# Antibody variants against a Campylobacterales hydrogenase maturation protease

The antibody Fv covered a mostly helical surface of a hydrogenase maturation protease from Campylobacterales, where exposed glutamates lay beside a hydrophobic patch and neighboring loops. All structures and binding effects described here were predicted by computation rather than measured.

Target sequence: MRVIIGYGNELRGEDAFGVDTIKKLQKLCLKNTKLISMHQLTPEIVLELLEADEIIFIDACYNEKNHYALACSLTEQNTSNLSHHISPKTIIHMLKSLYANEPKFFIYSMMSKNFDEIEDIKRYNECVDSVAEKLAPKVDKAIFG

Starting design: VH: QVQLQESGPGLVKPSETLSLTCTVSGFSVRDDYLHWVRQAPGKGLEWLGVIGLKGYTHYNTPFTSRLTISVDTSKNQFSLKLSSVTAADTAVYYCARLENSVIDHWGQGTLVTVSS VL: EIVLTQSPDFQSVTPKEKVTITCRASQSVHNWLHWYQQKPDQSPKLLIKHATTLESGIPSRFSGSGSGTDFTLTINSLEAEDAATYYCQQSLLLPNTFGQGTKLEIK

The two are predicted to dock like this:
């Protein structure tokens, strides 16, 4: 089973990217996929991941120079010292150390410089659509039910 | 409005099983994580465990062999069972809900005394 | 497991004085450190979340500071109703852990 987790603060402009991408994905008929939206990652989420073979994390990262750049990696794109939150890597390490689970994981991040508003809604939505398209095979979208 | 209320026998004999129920209202057991915490008389708070949205649990290490936390979605209730109790298990037991990544809503607590 | 150590264990304080209580974590918990007040025969009550954020309905005389491993709860002008036991709690990792508590008495 694949689990896709979009996280961020919906009240902070482009920090809503992970959550908005989940909203886009929810409109699709994805096979063998669980969708999770949350304000921020917490350690309890590992209890929802015990059956996952693959975990996709979707967030926005502050970056003043590369606004609307998209990245897919096995590591966080940016670490804020002032918001030392639980990272995807911490979640993956807890799954391994507590439950002997080592799922594949990827982090999709949109680089953003505006956590007060969505500065360019057209480009923002293009980023959402781009990540959703990568995660949703065309066969899943064309379903007889 | 969110409410949690612990209930169960106030007295349990040594070697028996302590069994408690947490009845919740104002939220669904399917939507929120529930933690169990206890406090021996005159002592500090001790974290016991958490139950996930699909019933998976994580217990504090000293309790892994004796503790069972479960959920009944039809009754909107959580349960705690602690087997093979001793006098050291005498405590006030709390259920508490996680909200926005913080344990914020606590039940009133129920005292369980382990005595012959 | 993350061990939280509070200081002092006990303090007798005069009303209107400033009180500080510390909590030290055995490893970084970033800002996943919370403060609770517990009065006799009552459930714990959340005061400060994520190290520095005052919970709604808590008087502004309470404040929290710190990140990483060293945290402080401050009561800027102590009132008689603040006599209680105070606990820090980390929620970064499972199992969650609490500090041993700091008891404040008014004198």

Residues are numbered sequentially along each chain. Binder residues carry a VH or VL label, and the baseline is the best design so far.

1. VH Ser101Leu replaced a CDR-H3 serine that only grazed target Gln40 and Thr42. Swapped into the starting design, the mutation impaired predicted binding and was dropped. No reliable complex was obtained, possibly because leucine was too bulky to fit beside this target loop.

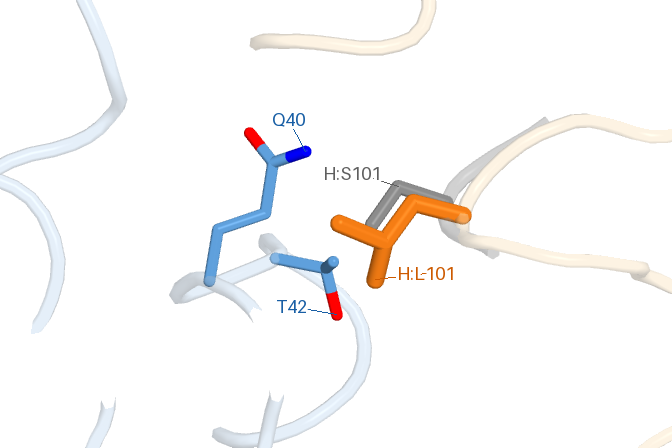
VH Ser101Leu is overlaid on the baseline pose, with the old side chain gray, the new one orange, and target Gln40 and Thr42 blue. Each close-up shows one of several predicted models, with close polar atoms joined by dashes; the text follows the consensus of the predictions, so the two can differ.

2. VH Tyr56Gly removed a CDR-H2 side chain that rested against target Leu47, Leu50 and Glu51 and hydrogen-bonded to the last. The modelled interaction lost strength against the baseline, so tyrosine stayed. The variant could not be placed with confidence, suggesting that this design depended on the ring's contacts.

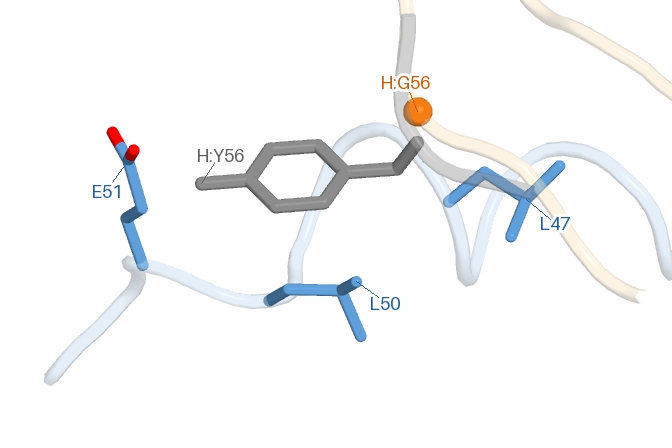
VH Tyr56Gly is overlaid on the baseline pose near target Leu47, Leu50 and Glu51.

3. VH Gly52Leu and VH His58Glu altered CDR-H2 together. The glycine had skimmed target Leu47 and Glu48, while the histidine touched target Leu98 and hydrogen-bonded to Tyr99. Predicted binding greatly underperformed the baseline, and both were discarded. With no dependable pose, crowding by leucine and an unwelcome charge near hydrophobic residues both remained possible causes.

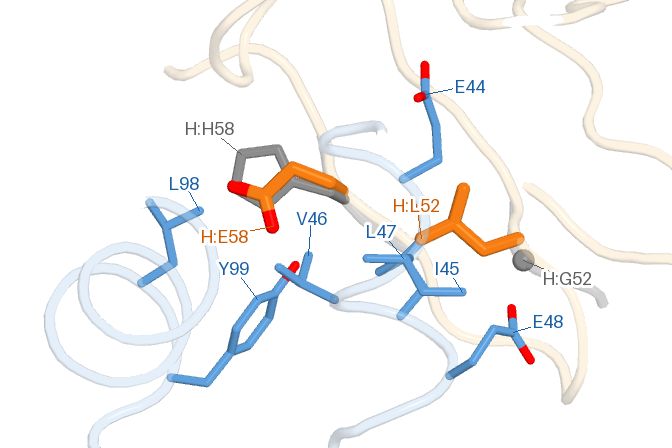
VH Gly52Leu and His58Glu are overlaid on the baseline pose near target Leu47, Glu48, Leu98 and Tyr99.

4. VL Leu92Phe changed a CDR-L3 residue lying against target Ile86. Computed binding surpassed that of the baseline, and the mutation was kept. Phenylalanine held the same contact, perhaps covering the hydrophobic surface more fully. Elsewhere, VH Tyr33 reached target Leu47 and VH Ser101 hydrogen-bonded to target Glu44, while VH His35 lost that glutamate and VL Trp32 lost target His85.

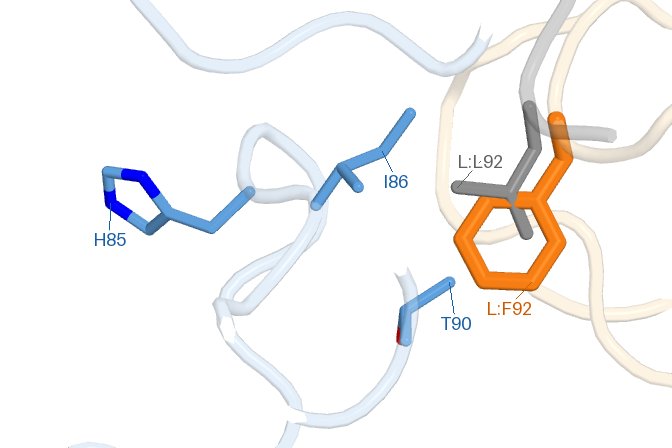
VL Leu92Phe is shown with target His85, Ile86 and Thr90.

5. VH His58Val was paired with the reversion VL Phe92Leu. The histidine had touched target Leu98 and hydrogen-bonded to Tyr99, and the phenylalanine had met target Ile86. Calculations indicated that the pair was roughly neutral toward complex formation, and the baseline stood. Valine nestled against target Leu98 and Tyr99, leucine still met target Ile86, and VL Leu94 picked up target Pro43. Valine's nonpolar packing may have offset the reversion.

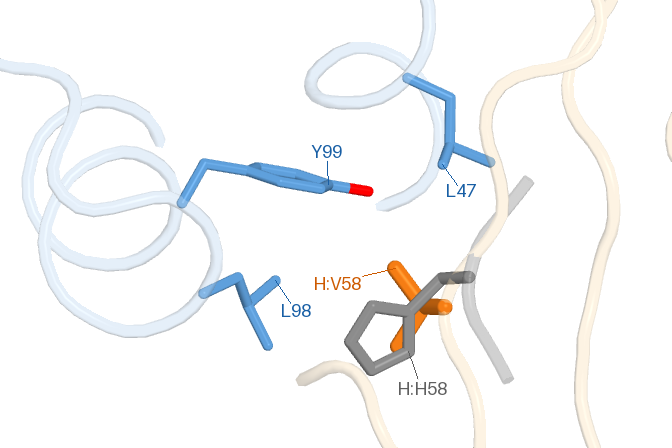
VH His58Val is shown with target Leu47, Leu98 and Tyr99.

6. VH Leu98Ser replaced a CDR-H3 leucine pressed against target Glu44. Introduced into the baseline, it boosted predicted binding and was carried forward. The new serine and VH His35 both hydrogen-bonded to that glutamate, and VH Ser101 added packing and a bond to its backbone, although VL Trp32 left target Gln40. A small hydroxyl donor probably suited the carboxylate better than a hydrocarbon did.

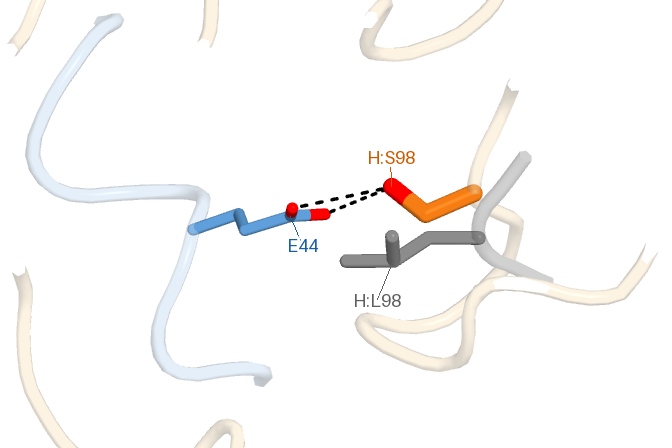
VH Leu98Ser is shown with target Glu44.

7. VH Ser101Met changed a serine that now sat against target Pro43 and Glu44, hydrogen-bonding to the glutamate's side chain and backbone. The computed interaction lost much of the baseline's strength, and serine was retained. No credible pose emerged. Methionine lacks the hydroxyl and was probably too long for the space.

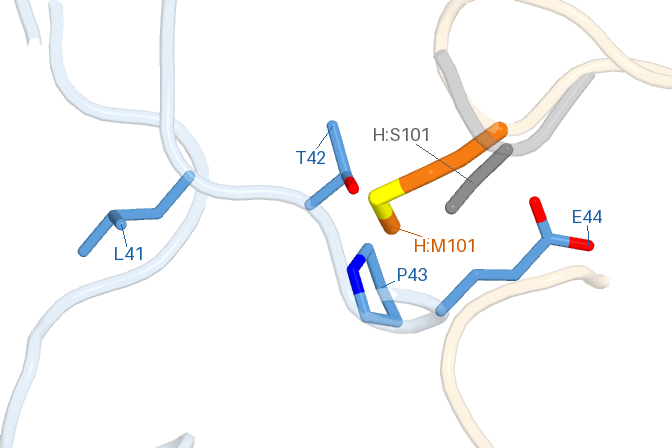
VH Ser101Met is overlaid on the baseline pose near target Thr42, Pro43 and Glu44.

8. VH Tyr33Arg was combined with VH Ser101Asp. The CDR-H1 tyrosine had spanned target Glu44, Leu47 and Glu48, hydrogen-bonding to Glu48 and the Glu44 backbone, while the serine held target Pro43 and Glu44. Predicted binding fell far below the baseline, and neither was kept. The complex could not be modelled reliably. Aspartate may have repelled target Glu44, but that could not be separated from loss of the ring.

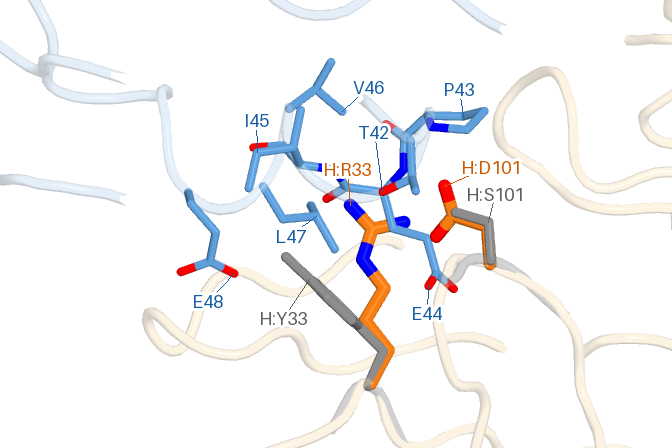
VH Tyr33Arg and Ser101Asp are overlaid on the baseline pose along target Thr42 through Glu48.

9. VH Tyr33Ala truncated the same tyrosine lying across target Glu44, Leu47 and Glu48. Modelled binding trailed the baseline by a wide margin, so tyrosine remained. There was no trustworthy pose, but alanine presumably could replace neither the broad packing nor the hydrogen bonds along the helix.

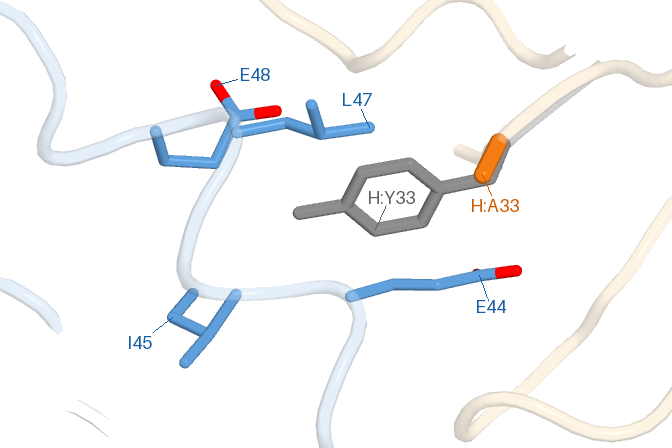
VH Tyr33Ala is shown with target Glu44, Ile45, Leu47 and Glu48.

10. VH Lys54Ser replaced a CDR-H2 lysine that leaned on target Lys34. Calculations indicated that the mutation favored complex formation, and it joined the baseline. Serine hydrogen-bonded to target Lys34 and Glu48, and its backbone also bonded to that glutamate. The gain likely came from exchanging like-charge repulsion for polar contacts.

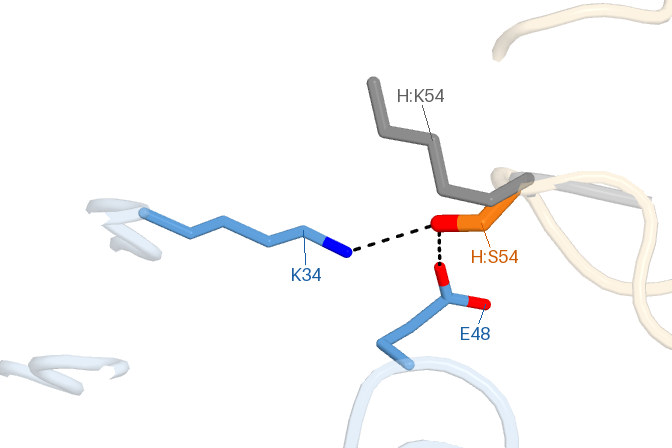
VH Lys54Ser is shown with target Lys34 and Glu48.

11. VL Trp32Tyr changed a CDR-L1 ring that covered target Thr42, Pro43 and Ile86. Placed in the baseline, it impaired predicted binding and was set aside. Tyrosine hydrogen-bonded to the backbones of target Leu41 and Ile86 and touched His85 and Ile86. Despite added packing elsewhere, VH His35 and VH Ser101 each lost a hydrogen bond to target Glu44, hinting that the smaller ring had shifted the fit around the glutamate.

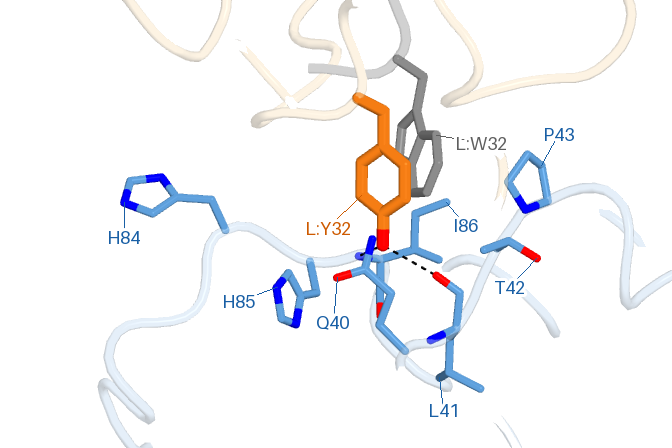
VL Trp32Tyr is shown with target Leu41, Thr42, Pro43, His85 and Ile86.

12. VL His50Ser and VL Leu94Phe were made together. The CDR-L2 histidine had brushed target Gln40, and the CDR-L3 leucine had rested on target Leu47. The modelled interaction gained greatly in strength over the baseline, and both were adopted. Serine made no consistent target contact, whereas phenylalanine reached target Glu44, Val46, Leu47 and Leu98. Fuller coverage of the hydrophobic patch was a plausible reason, though neither mutation was tested alone.

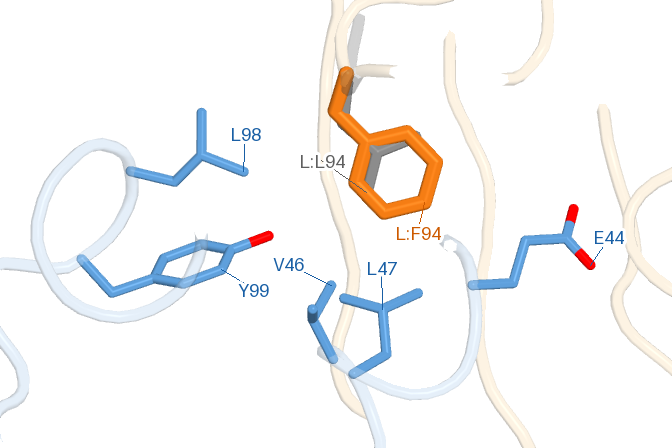
VL Leu94Phe is shown with target Glu44, Val46, Leu47, Leu98 and Tyr99.

13. VH Leu53Lys altered a CDR-H2 residue that touched target Glu48 and hydrogen-bonded to it through the binder's backbone. Predicted binding paralleled the baseline, which was left unchanged. Lysine preserved both contacts, and VH Val50 met target Leu47. No salt bridge appeared, so the backbone probably mattered more here than the side chain.

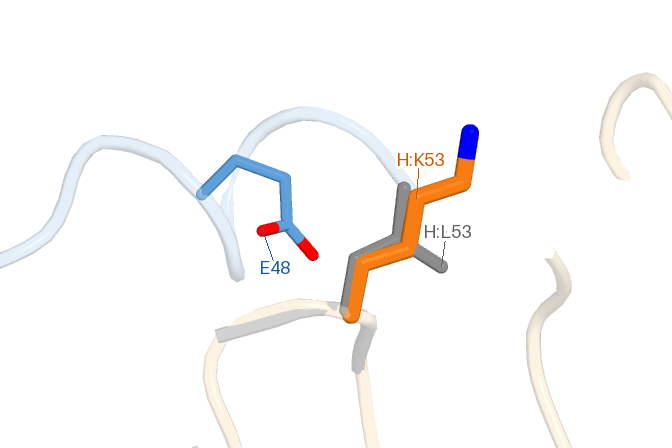
VH Leu53Lys is shown with target Glu48.

14. VH Tyr56Gly was applied to the current baseline, where the tyrosine lay against target Leu50 and Glu51 and hydrogen-bonded to the latter. Computed binding resembled that of the baseline, and tyrosine stayed. Glycine only grazed target Leu47 and Leu50, VH Val50 gained target Leu47, and VH Tyr33 lost its bond to the target Glu44 backbone. Contacts acquired since variant 2 may have made the ring dispensable.

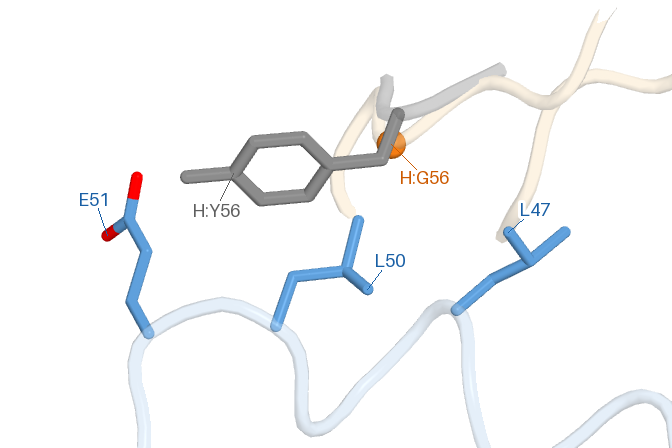
VH Tyr56Gly is shown with target Leu47, Leu50 and Glu51.

15. VH Tyr56Gly and VL Trp32Tyr replaced rings contacting target Leu50 and Glu51, and target Thr42 and Pro43, respectively. Calculations indicated that the pair disfavored complex formation, and it was dropped. Glycine again made little contact, and VH Val50 met target Leu47. The new tyrosine bonded to the target Leu41 backbone and touched Pro43 and Ile86. Variants 11 and 14 pointed to loss of the tryptophan as the likelier cause.

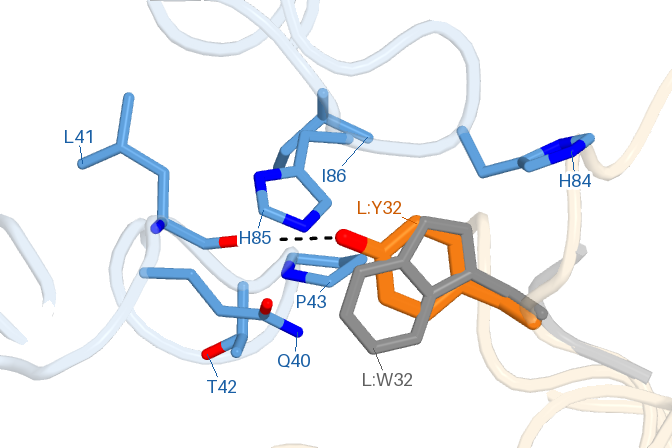
VL Trp32Tyr is shown with target Leu41, Thr42, Pro43 and Ile86.

16. VH Asn100Arg lengthened a CDR-H3 residue that scarcely reached target Thr42. Predicted binding lagged far behind the baseline, and asparagine was retained. No reliable pose was found, and the faint original contact did not explain so large a loss. Arginine may have crowded the loop facing target Glu44.

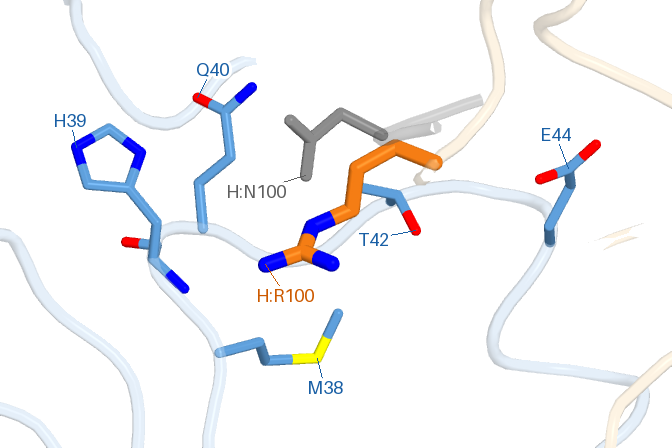
VH Asn100Arg is overlaid on the baseline pose near target Gln40, Thr42 and Glu44.

The best design was variant 12, which carried VH Lys54Ser and Leu98Ser with VL His50Ser, Leu92Phe and Leu94Phe. It was predicted to bind far better than the start, with a confidently modelled interface.

Final design: VH: QVQLQESGPGLVKPSETLSLTCTVSGFSVRDDYLHWVRQAPGKGLEWLGVIGLSGYTHYNTPFTSRLTISVDTSKNQFSLKLSSVTAADTAVYYCARSENSVIDHWGQGTLVTVSS VL: EIVLTQSPDFQSVTPKEKVTITCRASQSVHNWLHWYQQKPDQSPKLLIKSATTLESGIPSRFSGSGSGTDFTLTINSLEAEDAATYYCQQSFLFPNTFGQGTKLEIK

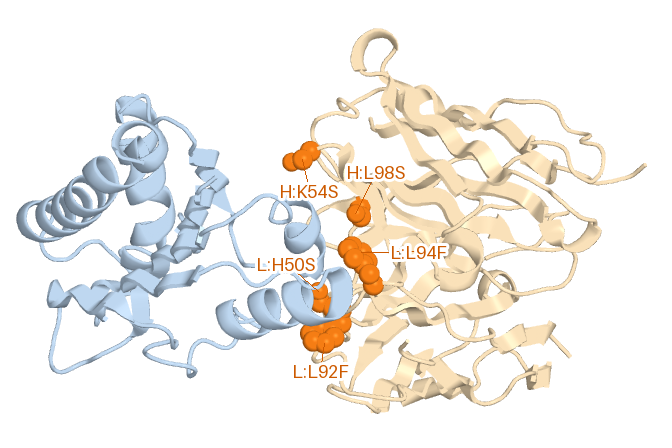
The final complex is shown with the target pale blue, the binder pale orange, and side chains that differ from the start as orange spheres.

Overall, the predictions favored hydrogen-bond donors around target Glu44, supplied by VH His35 and the small VH Ser98 and Ser101. They also favored VH Tyr33 across the helix and a neutral serine at VH 54, bridging target Lys34 and Glu48. On the hydrophobic side, the preferred design had VL Trp32 over target Thr42 and Pro43, VL Phe92 now against target Thr90 and Met94, and VL Leu93 against target Met94 and Leu98. VL Phe94, introduced together with VL Ser50, covered target Val46, Leu47 and Leu98.

VH 53 tolerated lysine, and VH Tyr56 was expendable only in the later baseline. The predictions disfavored bulky residues at VH 101, arginine at VH 100, a leucine against target Glu44, a lysine beside target Lys34, and the tested replacements of VH Tyr33 and VL Trp32. They also strongly disfavored the pairing of VH Gly52Leu with VH His58Glu.